# Substitutions in a minibinder against a HEAT repeat protein

The starting design is a helical minibinder of 82 residues, set against a mostly helical surface of a HEAT repeat domain-containing protein from Acutalibacter. All structures and changes in binding described here are computed, not measured.

Target: MKGTVKMGKLEKIEKFATKGKVDKLLSFLHDPDRQVCLRAIEALGGFTSQIDVLGALAEMMDDGDVVQRKAAAESFASSEGSYAESVLMHRLEQETDAGVKEAMRESLASIKSHTK

Starting design: MSKKQRKRKERYKEYEKFADKVAEEVMRRYGDRAKKMSKEELREAFVEVAKELDPDYLNMPSFQSWILDYYLDKFIKKLRSQ

Co-folded model of the target and the binder:
């Protein structure tokens, strides 16, 4: 077997992100391959104006492991709107990992810098 | 689409219907004044109407403040783009 299976999924994620196929991207969040899951999280960060994406990333911040929670927090950096701030602010108060907290604060600052 | 994705979409459809009812009532009460209300004033109006339409809305396990903020922001953008 070639290594194309993993490259195929990552390539599909890039294509789906370019075409805005959000439901396809969301399905990759359940992939057992951590690299595939993390790439999907990153790509979904471009679609946080859609409530399904906000909900899925918020759930990842609630239920993911440290790496997944940090990636989800980072994916909000280019987000806009008070709702994106609300997702992060609520979870920042509950988060216990210093690295994830820092990612949440950085994304919050970014959102505030280009919202309004 | 996974079962979790499908249930999430169904849940958000119900929230959207409820938020639409809230927005309609806010517009009925305030009319053109809503265009000049601050975001905080509109949020207070949204919460007040939501409680009147569904007294248990704050106690629903799946309800989160970001969901209210999401629909409030959509309402404000539409209101202020006119």
């Amino acid at each position: 077997m070639k290594g194309t299976v993993k490259m195929g999924k990552l390539e599909k994620i890039e294509k789906f992100a370019t075409k805005g196929k959000v439901d396809k991207l969301l399905s990759f969040l359940h992939d057992p391959d951590r690299q595939v899951c993390l790439r999907a999280i990153e790509a979904l960060g471009g679609f946080t104006s859609q409530i399904d994406v906000l909900g899925a990333l918020a759930e990842m911040m609630d239920d993911g492991d440290v790496v997944q929670r940090k990636a989800a927090a980072e994916s909000f950096a280019s987000s806009e709107g008070s709702y994106a701030e609300s997702v992060l602010m609520h979870r920042l108060e509950q988060e216990t990992d210093a690295g994830v907290k820092e990612a949440m604060r950085e994304s919050l600052a970014s959102i505030k810098s280009h919202t309004k | 689409m996974s079962k979790k994705q499908r249930k999430r979409k169904e849940r958000y459809k119900e929230y959207e219907k409820f938020a639409d009812k809230v927005a309609e009532e806010v517009m009925r009460r305030y009319g053109d004044r809503a265009k000049k209300m601050s975001k905080e004033e509109l949020r207070e109006a949204f919460v007040e109407v939501a409680k009147e339409l569904d007294p248990d809305y704050l106690n629903m396990p799946s309800f989160q403040s970001w969901i209210l903020d999401y629909y409030l922001d959509k309402f404000i953008k539409k209101l202020r783009s006119q």

The binder's first helix presents basic side chains to target Asp23, Asp52 and Glu59. Binder Trp66, in a loop, covers a patch around target Ile51, Leu54 and Val87, while the fifth helix rests against target Tyr83. Each round is compared with the reference, the best design so far. Substitutions always belong to the binder.

## Round 1: Tyr12Phe/Ser65His

Binder Tyr12 lies against target Ile51 and Asp52, while binder Ser65 has no lasting partner. Under Tyr12Phe/Ser65His, predicted affinity moves sharply downward. The variant cannot be placed reliably, so its contacts offer no explanation.

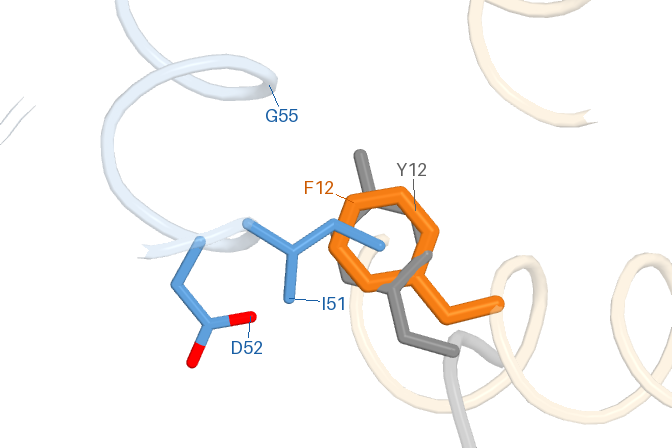
Tyr12Phe near target Ile51, Asp52 and Gly55, with the old side chain gray, the new one orange and target residues blue. Dashes in these pictures mark polar contacts in a single prediction; only those that persist from model to model count as bonds in the text.

## Round 2: Gln5Ile/Ser65His

Ser65His now accompanies replacement of Gln5, which touches target Leu26 and hydrogen-bonds to the backbone of target Asp23. Against the reference, the pair is predicted to leave a much poorer binder. Placement is again uncertain, and suspicion falls on the shared histidine.

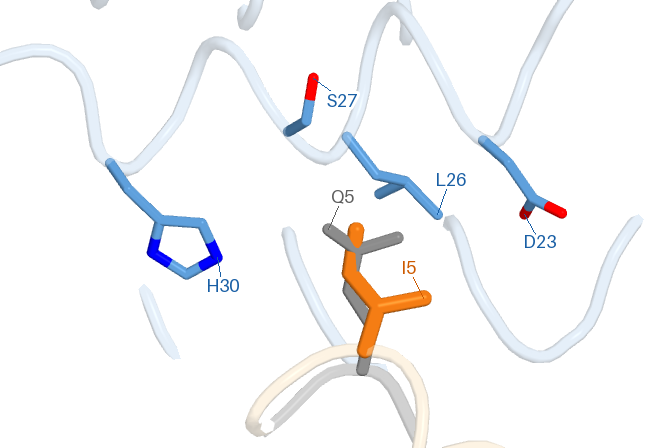
Gln5Ile beside target Asp23, Leu26 and Ser27.

## Round 3: Tyr70Glu/Asp73Tyr

Binder Tyr70 contacts target Ile51, Leu54 and Tyr83 and hydrogen-bonds to the target's Ser49 backbone; binder Asp73 bonds to target Ser82. If both are replaced, predicted binding is far poorer. No dependable arrangement emerges, perhaps because glutamate brings charge into a largely nonpolar site.

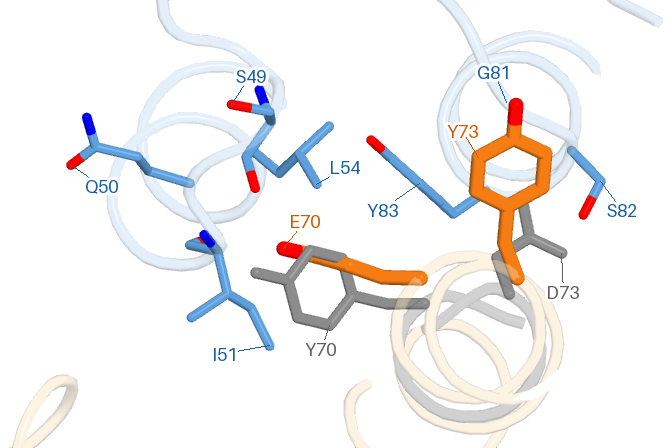
Tyr70Glu/Asp73Tyr overlaid on the reference pose, near target Ile51, Ser82 and Tyr83.

## Round 4: Tyr12Phe/Trp66Phe

Tyr12Phe removes a hydroxyl beside target Ile51 and Asp52, and Trp66Phe shrinks the ring covering target Ile51, Leu54, Gly55, Ser86 and Val87. Applied to the reference, the pair favors predicted binding and is carried forward.

Both phenylalanines touch target Ile51 and Gly55, and Phe66 also reaches target Leu54, Ala58 and Val87. Binder Ser65 now engages target His90 and Arg91, taking over the Arg91 hydrogen bond from binder Gln64, while binder Lys4 loses its salt bridge to target Glu59. Smaller, wholly nonpolar rings may seat better, though neither earns separate credit.

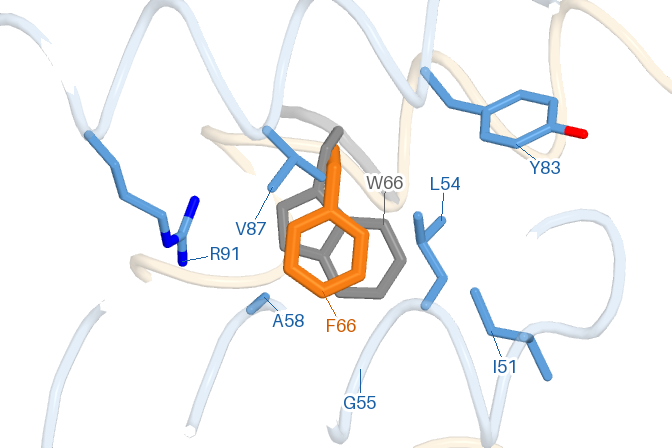
Trp66Phe among target Ile51, Leu54, Ala58 and Val87.

## Round 5: Gln5Ile/Ser65His/Asp69Gly

Binder Gln5 touches target Leu26, Ser65 hydrogen-bonds to target His90 and Arg91, and Asp69 bonds to target Ser86. Carrying all three substitutions, the binder is greatly impaired in modelled binding. His65 keeps target His90 but loses Arg91, while Ile5 and Gly69 only graze the surface. The missing hydrogen bonds may contribute.

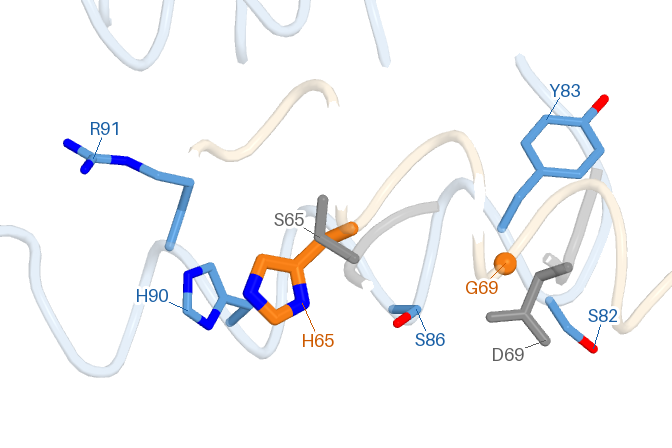
Ser65His/Asp69Gly near target Tyr83, Ser86, His90 and Arg91.

## Round 6: Lys4Arg/Ala50Gly/Ser65His

Binder Lys4 leans on target His30, Ala50 has no regular target partner, and Ser65 holds target His90 and Arg91. Under these substitutions, computed affinity moves downward. Arg4 retains its neighbor, but His65 disengages. Despite new contacts from binder Ser62 and Phe63, binder Arg8 and Lys9 lose packing, suggesting a less snug first helix.

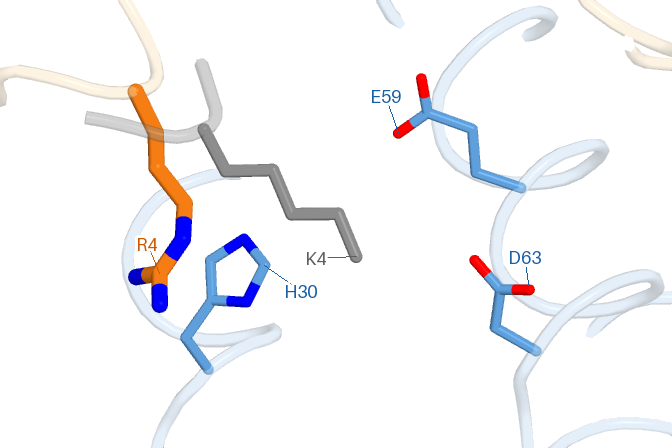
Lys4Arg near target His30, Glu59 and Asp63.

## Round 7: Lys4Arg/Ser65His

The residues facing target His30, His90 and Arg91 change again, with binder Ala50 intact. The pair is predicted to leave a much poorer binder than the reference. The pose shifts, His65 meets target His90 without hydrogen bonding, and binder Lys9 loses its salt bridge to target Asp23. Ala50Gly is therefore unlikely to explain the previous decline.

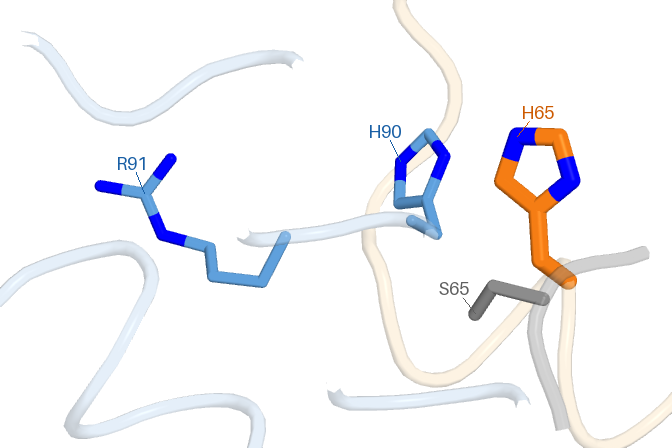
Ser65His beside target His90 and Arg91.

## Round 8: Gln5Arg/Lys9Phe/Tyr70Glu

Binder Gln5 touches target Leu26, Lys9 pairs with target Asp23 and Asp52, and Tyr70 lies against target Ile51 and Tyr83. If all three are replaced, binding is expected to be far poorer. The variant finds no convincing position. Phenylalanine cannot supply lysine's salt bridges, nor glutamate an aromatic surface, and either loss could matter.

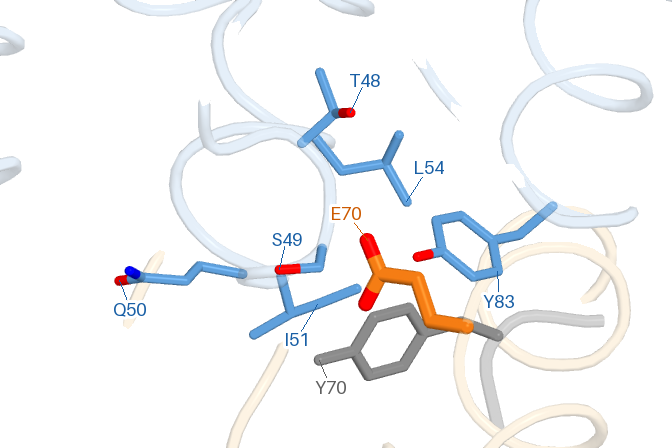
Tyr70Glu overlaid on the reference pose, near target Ser49, Ile51 and Tyr83.

## Round 9: Gln5Ile/Ser62Glu

Binder Gln5 rests on target Leu26, and binder Ser62 makes no persistent target contact. Applied to the reference, Gln5Ile/Ser62Glu favors computed binding, and both substitutions are kept.

Ile5 touches target Leu26 and Ser27, plausibly a good match for a nonpolar side chain, and binder Tyr70 regains target Leu54. Binder Glu62, however, approaches the like charge of target Glu59, so its contacts do not explain the gain.

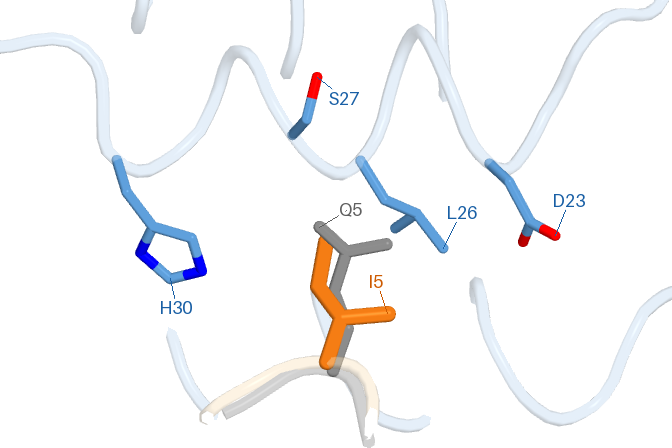
Gln5Ile near target Leu26, Ser27 and His30.

## Round 10: Lys4Arg/Ser65His

In the new reference, binder Lys4 still touches target His30, and Ser65 still bonds to target His90 and Arg91. Carrying this pair, the binder is strongly impaired in predicted binding. Arg4 gains a hydrogen bond to target His30, and His65 a backbone bond to target Val87. Lost contacts with target Arg91 and Ala58 may outweigh these additions.

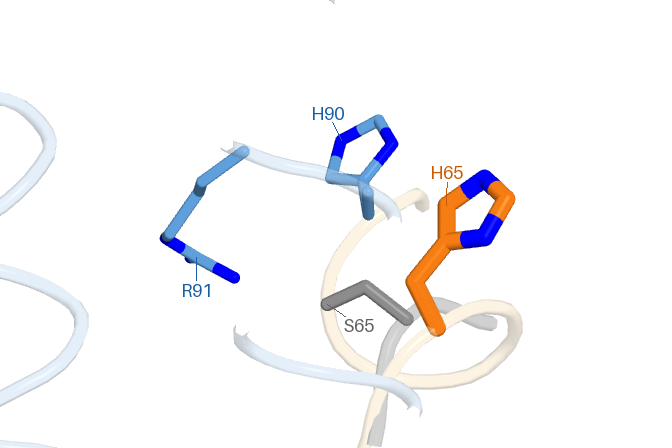
Ser65His with target His90 and Arg91.

## Round 11: Arg11Gln/Ser65Ala/Asp73Gly

Binder Arg11 forms a salt bridge with target Glu59, Ser65 bonds to target His90 and Arg91, and Asp73 bonds to target Ser82. Under these substitutions, modelled affinity drops steeply. No reliable complex results, possibly because several polar anchors are removed together.

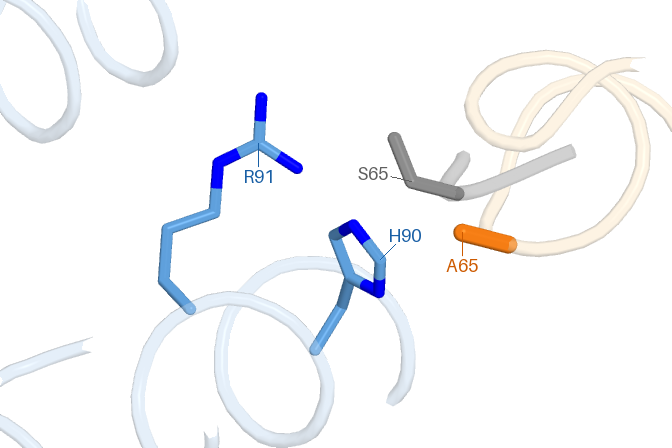
Ser65Ala near target His90 and Arg91.

## Round 12: Phe12Leu/Ser65Ala/Asp73Asn

Ser65Ala returns with changes to Phe12, which covers target Ile51 and Gly55, and Asp73, which meets target Ser82 and Tyr83. The set is predicted to leave a far poorer binder than the reference. Its placement is unresolved. Keeping a polar side chain at position 73 does not rescue this combination, though the individual costs remain unknown.

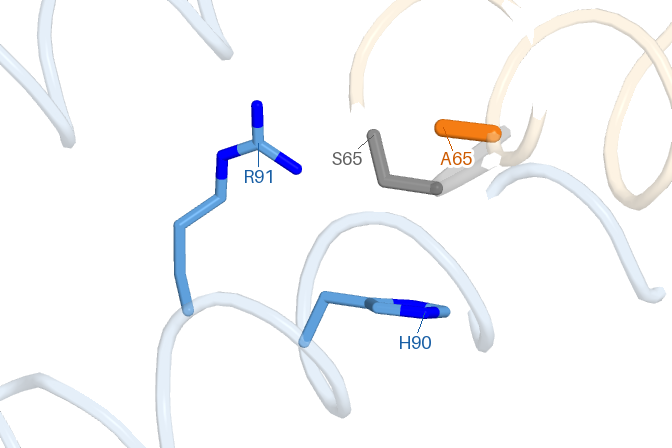
Ser65Ala overlaid on the reference pose, beside target His90 and Arg91.

## Round 13: Glu44Lys/Asp69Gly

Binder Glu44 has no consistent target partner, whereas Asp69 touches target Tyr83 and bonds to target Ser86. If both are replaced, predicted binding is much poorer. No trustworthy pose remains. As in round 5, glycine removes a contacting side chain and may loosen the fifth helix.

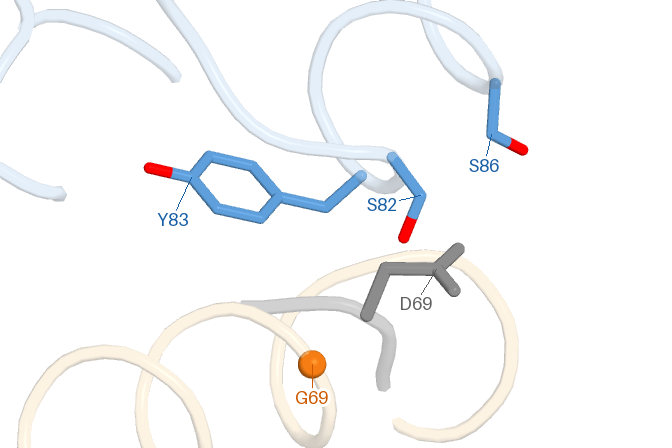
Asp69Gly near target Ser82, Tyr83 and Ser86.

## Round 14: Val22Ile/Ser65His

Binder Val22 lies outside the interface, while Ser65 engages target His90 and Arg91. Applied to the reference, Val22Ile/Ser65His strongly disfavors computed binding. Ile22 gains no partner, His65 only rests against target His90, and binder Phe66 again loses target Ala58. Histidine's bulk may unsettle the neighboring ring.

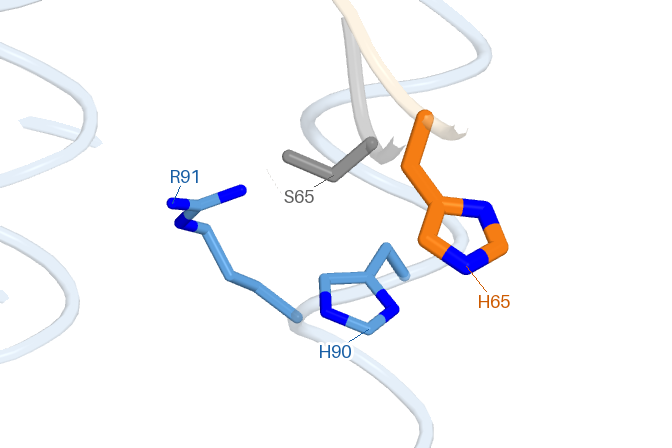
Ser65His alongside target His90 and Arg91.

## Round 15: Lys4Arg/Lys39Glu/Leu58Glu

Binder Lys4 touches target His30, Lys39 hydrogen-bonds to target Ser82, and Leu58 has no stable target contact. Carrying the three substitutions, the binder is improved in predicted binding and becomes the reference.

Arg4 adds a hydrogen bond to target His30, a plausible benefit of its longer reach. Neither glutamate holds the target, so contacts cannot reveal their contribution. The result suggests that Ser65His burdened the earlier Lys4Arg variants.

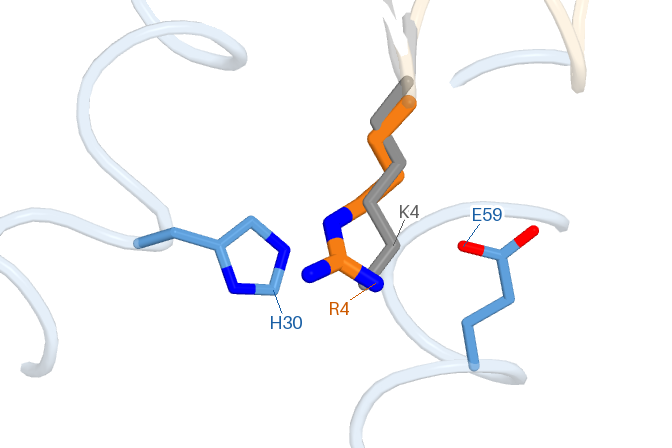
Lys4Arg beside target His30 and Glu59.

## Round 16: Phe66Tyr/Tyr70His

Binder Phe66 and Tyr70 share the patch around target Ile51 and Leu54. Under Phe66Tyr/Tyr70His, predicted affinity moves downward. His70 preserves the tyrosine's contacts, but Tyr66 loses target Ile51, and binder Ser65 loses its bond to target Arg91. Like tryptophan, tyrosine may be too large or too polar for the closest fit at position 66.

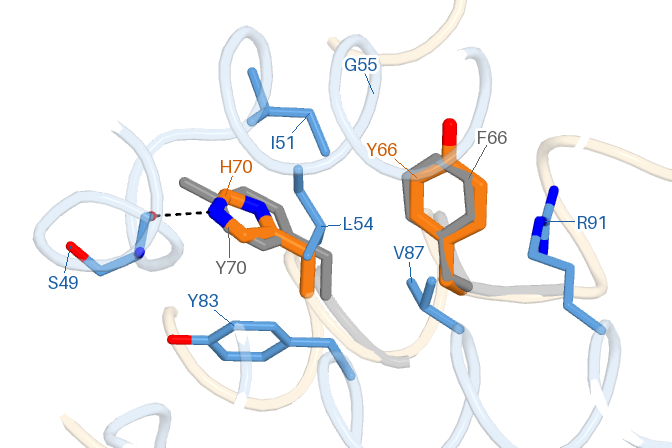
Phe66Tyr/Tyr70His among target Ile51, Leu54, Tyr83 and Val87.

## Round 17: Arg4Leu/Arg8Lys

Binder Arg4 bonds to target His30, while Arg8 lies across target Gly55 and Ala56 and pairs with target Glu59. The substitutions are predicted to leave a much poorer binder than the reference. Leu4 keeps its contact without the hydrogen bond, and Lys8 keeps the salt bridge without the packing. Arginine may suit these sites because it supplies both polar bonds and contact surface.

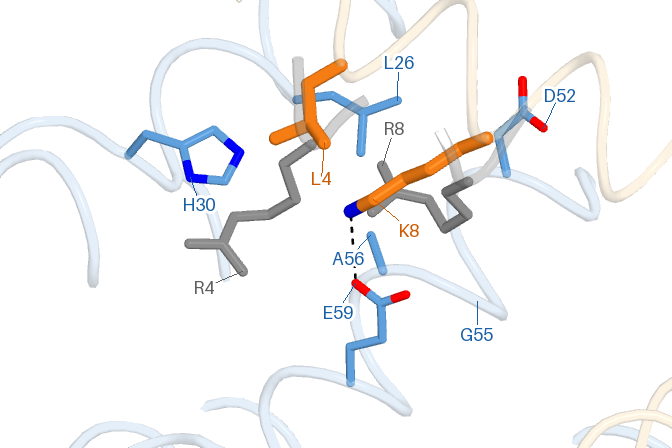
Arg4Leu/Arg8Lys near target His30, Gly55, Ala56 and Glu59.

## What this target wants from a binder

The best design is that of round 15, carrying Lys4Arg/Gln5Ile/Tyr12Phe/Lys39Glu/Leu58Glu/Ser62Glu/Trp66Phe. It is predicted to bind far better than the start, with a confidently modelled interface.

Final design: MSKRIRKRKERFKEYEKFADKVAEEVMRRYGDRAKKMSEEELREAFVEVAKELDPDYENMPEFQSFILDYYLDKFIKKLRSQ

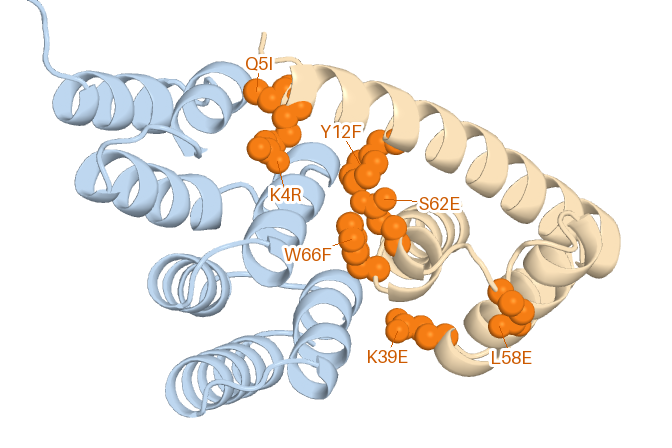
The final complex, with the target pale blue, the binder pale orange and side chains that differ from the start as orange spheres.

The predictions favor an aromatic center: phenylalanines at binder positions 12 and 66 over target Ile51 and Gly55, with binder Tyr70 spanning target Ile51, Leu54 and Tyr83. Along the first helix, they favor isoleucine at 5 against target Leu26 and basic side chains around it: Arg4 for target His30, Arg8 and Arg11 for target Glu59, and Lys9 for target Asp23 and Asp52. Small polar residues complete the interface, with Ser65 at target His90 and Arg91, Asp69 at target Ser86, and Asp73 at target Tyr83.

The predictions most consistently disfavor histidine at binder position 65, even before the serine there has target partners. They also count against alanine at 65, glycine at 69, glutamate at 70, replacing Asp73, exchanging the rings at 66 and 70 for more polar ones, and removing the first helix's contacting arginines or Lys9. Because the substitutions come in groups, each single-position preference remains an inference.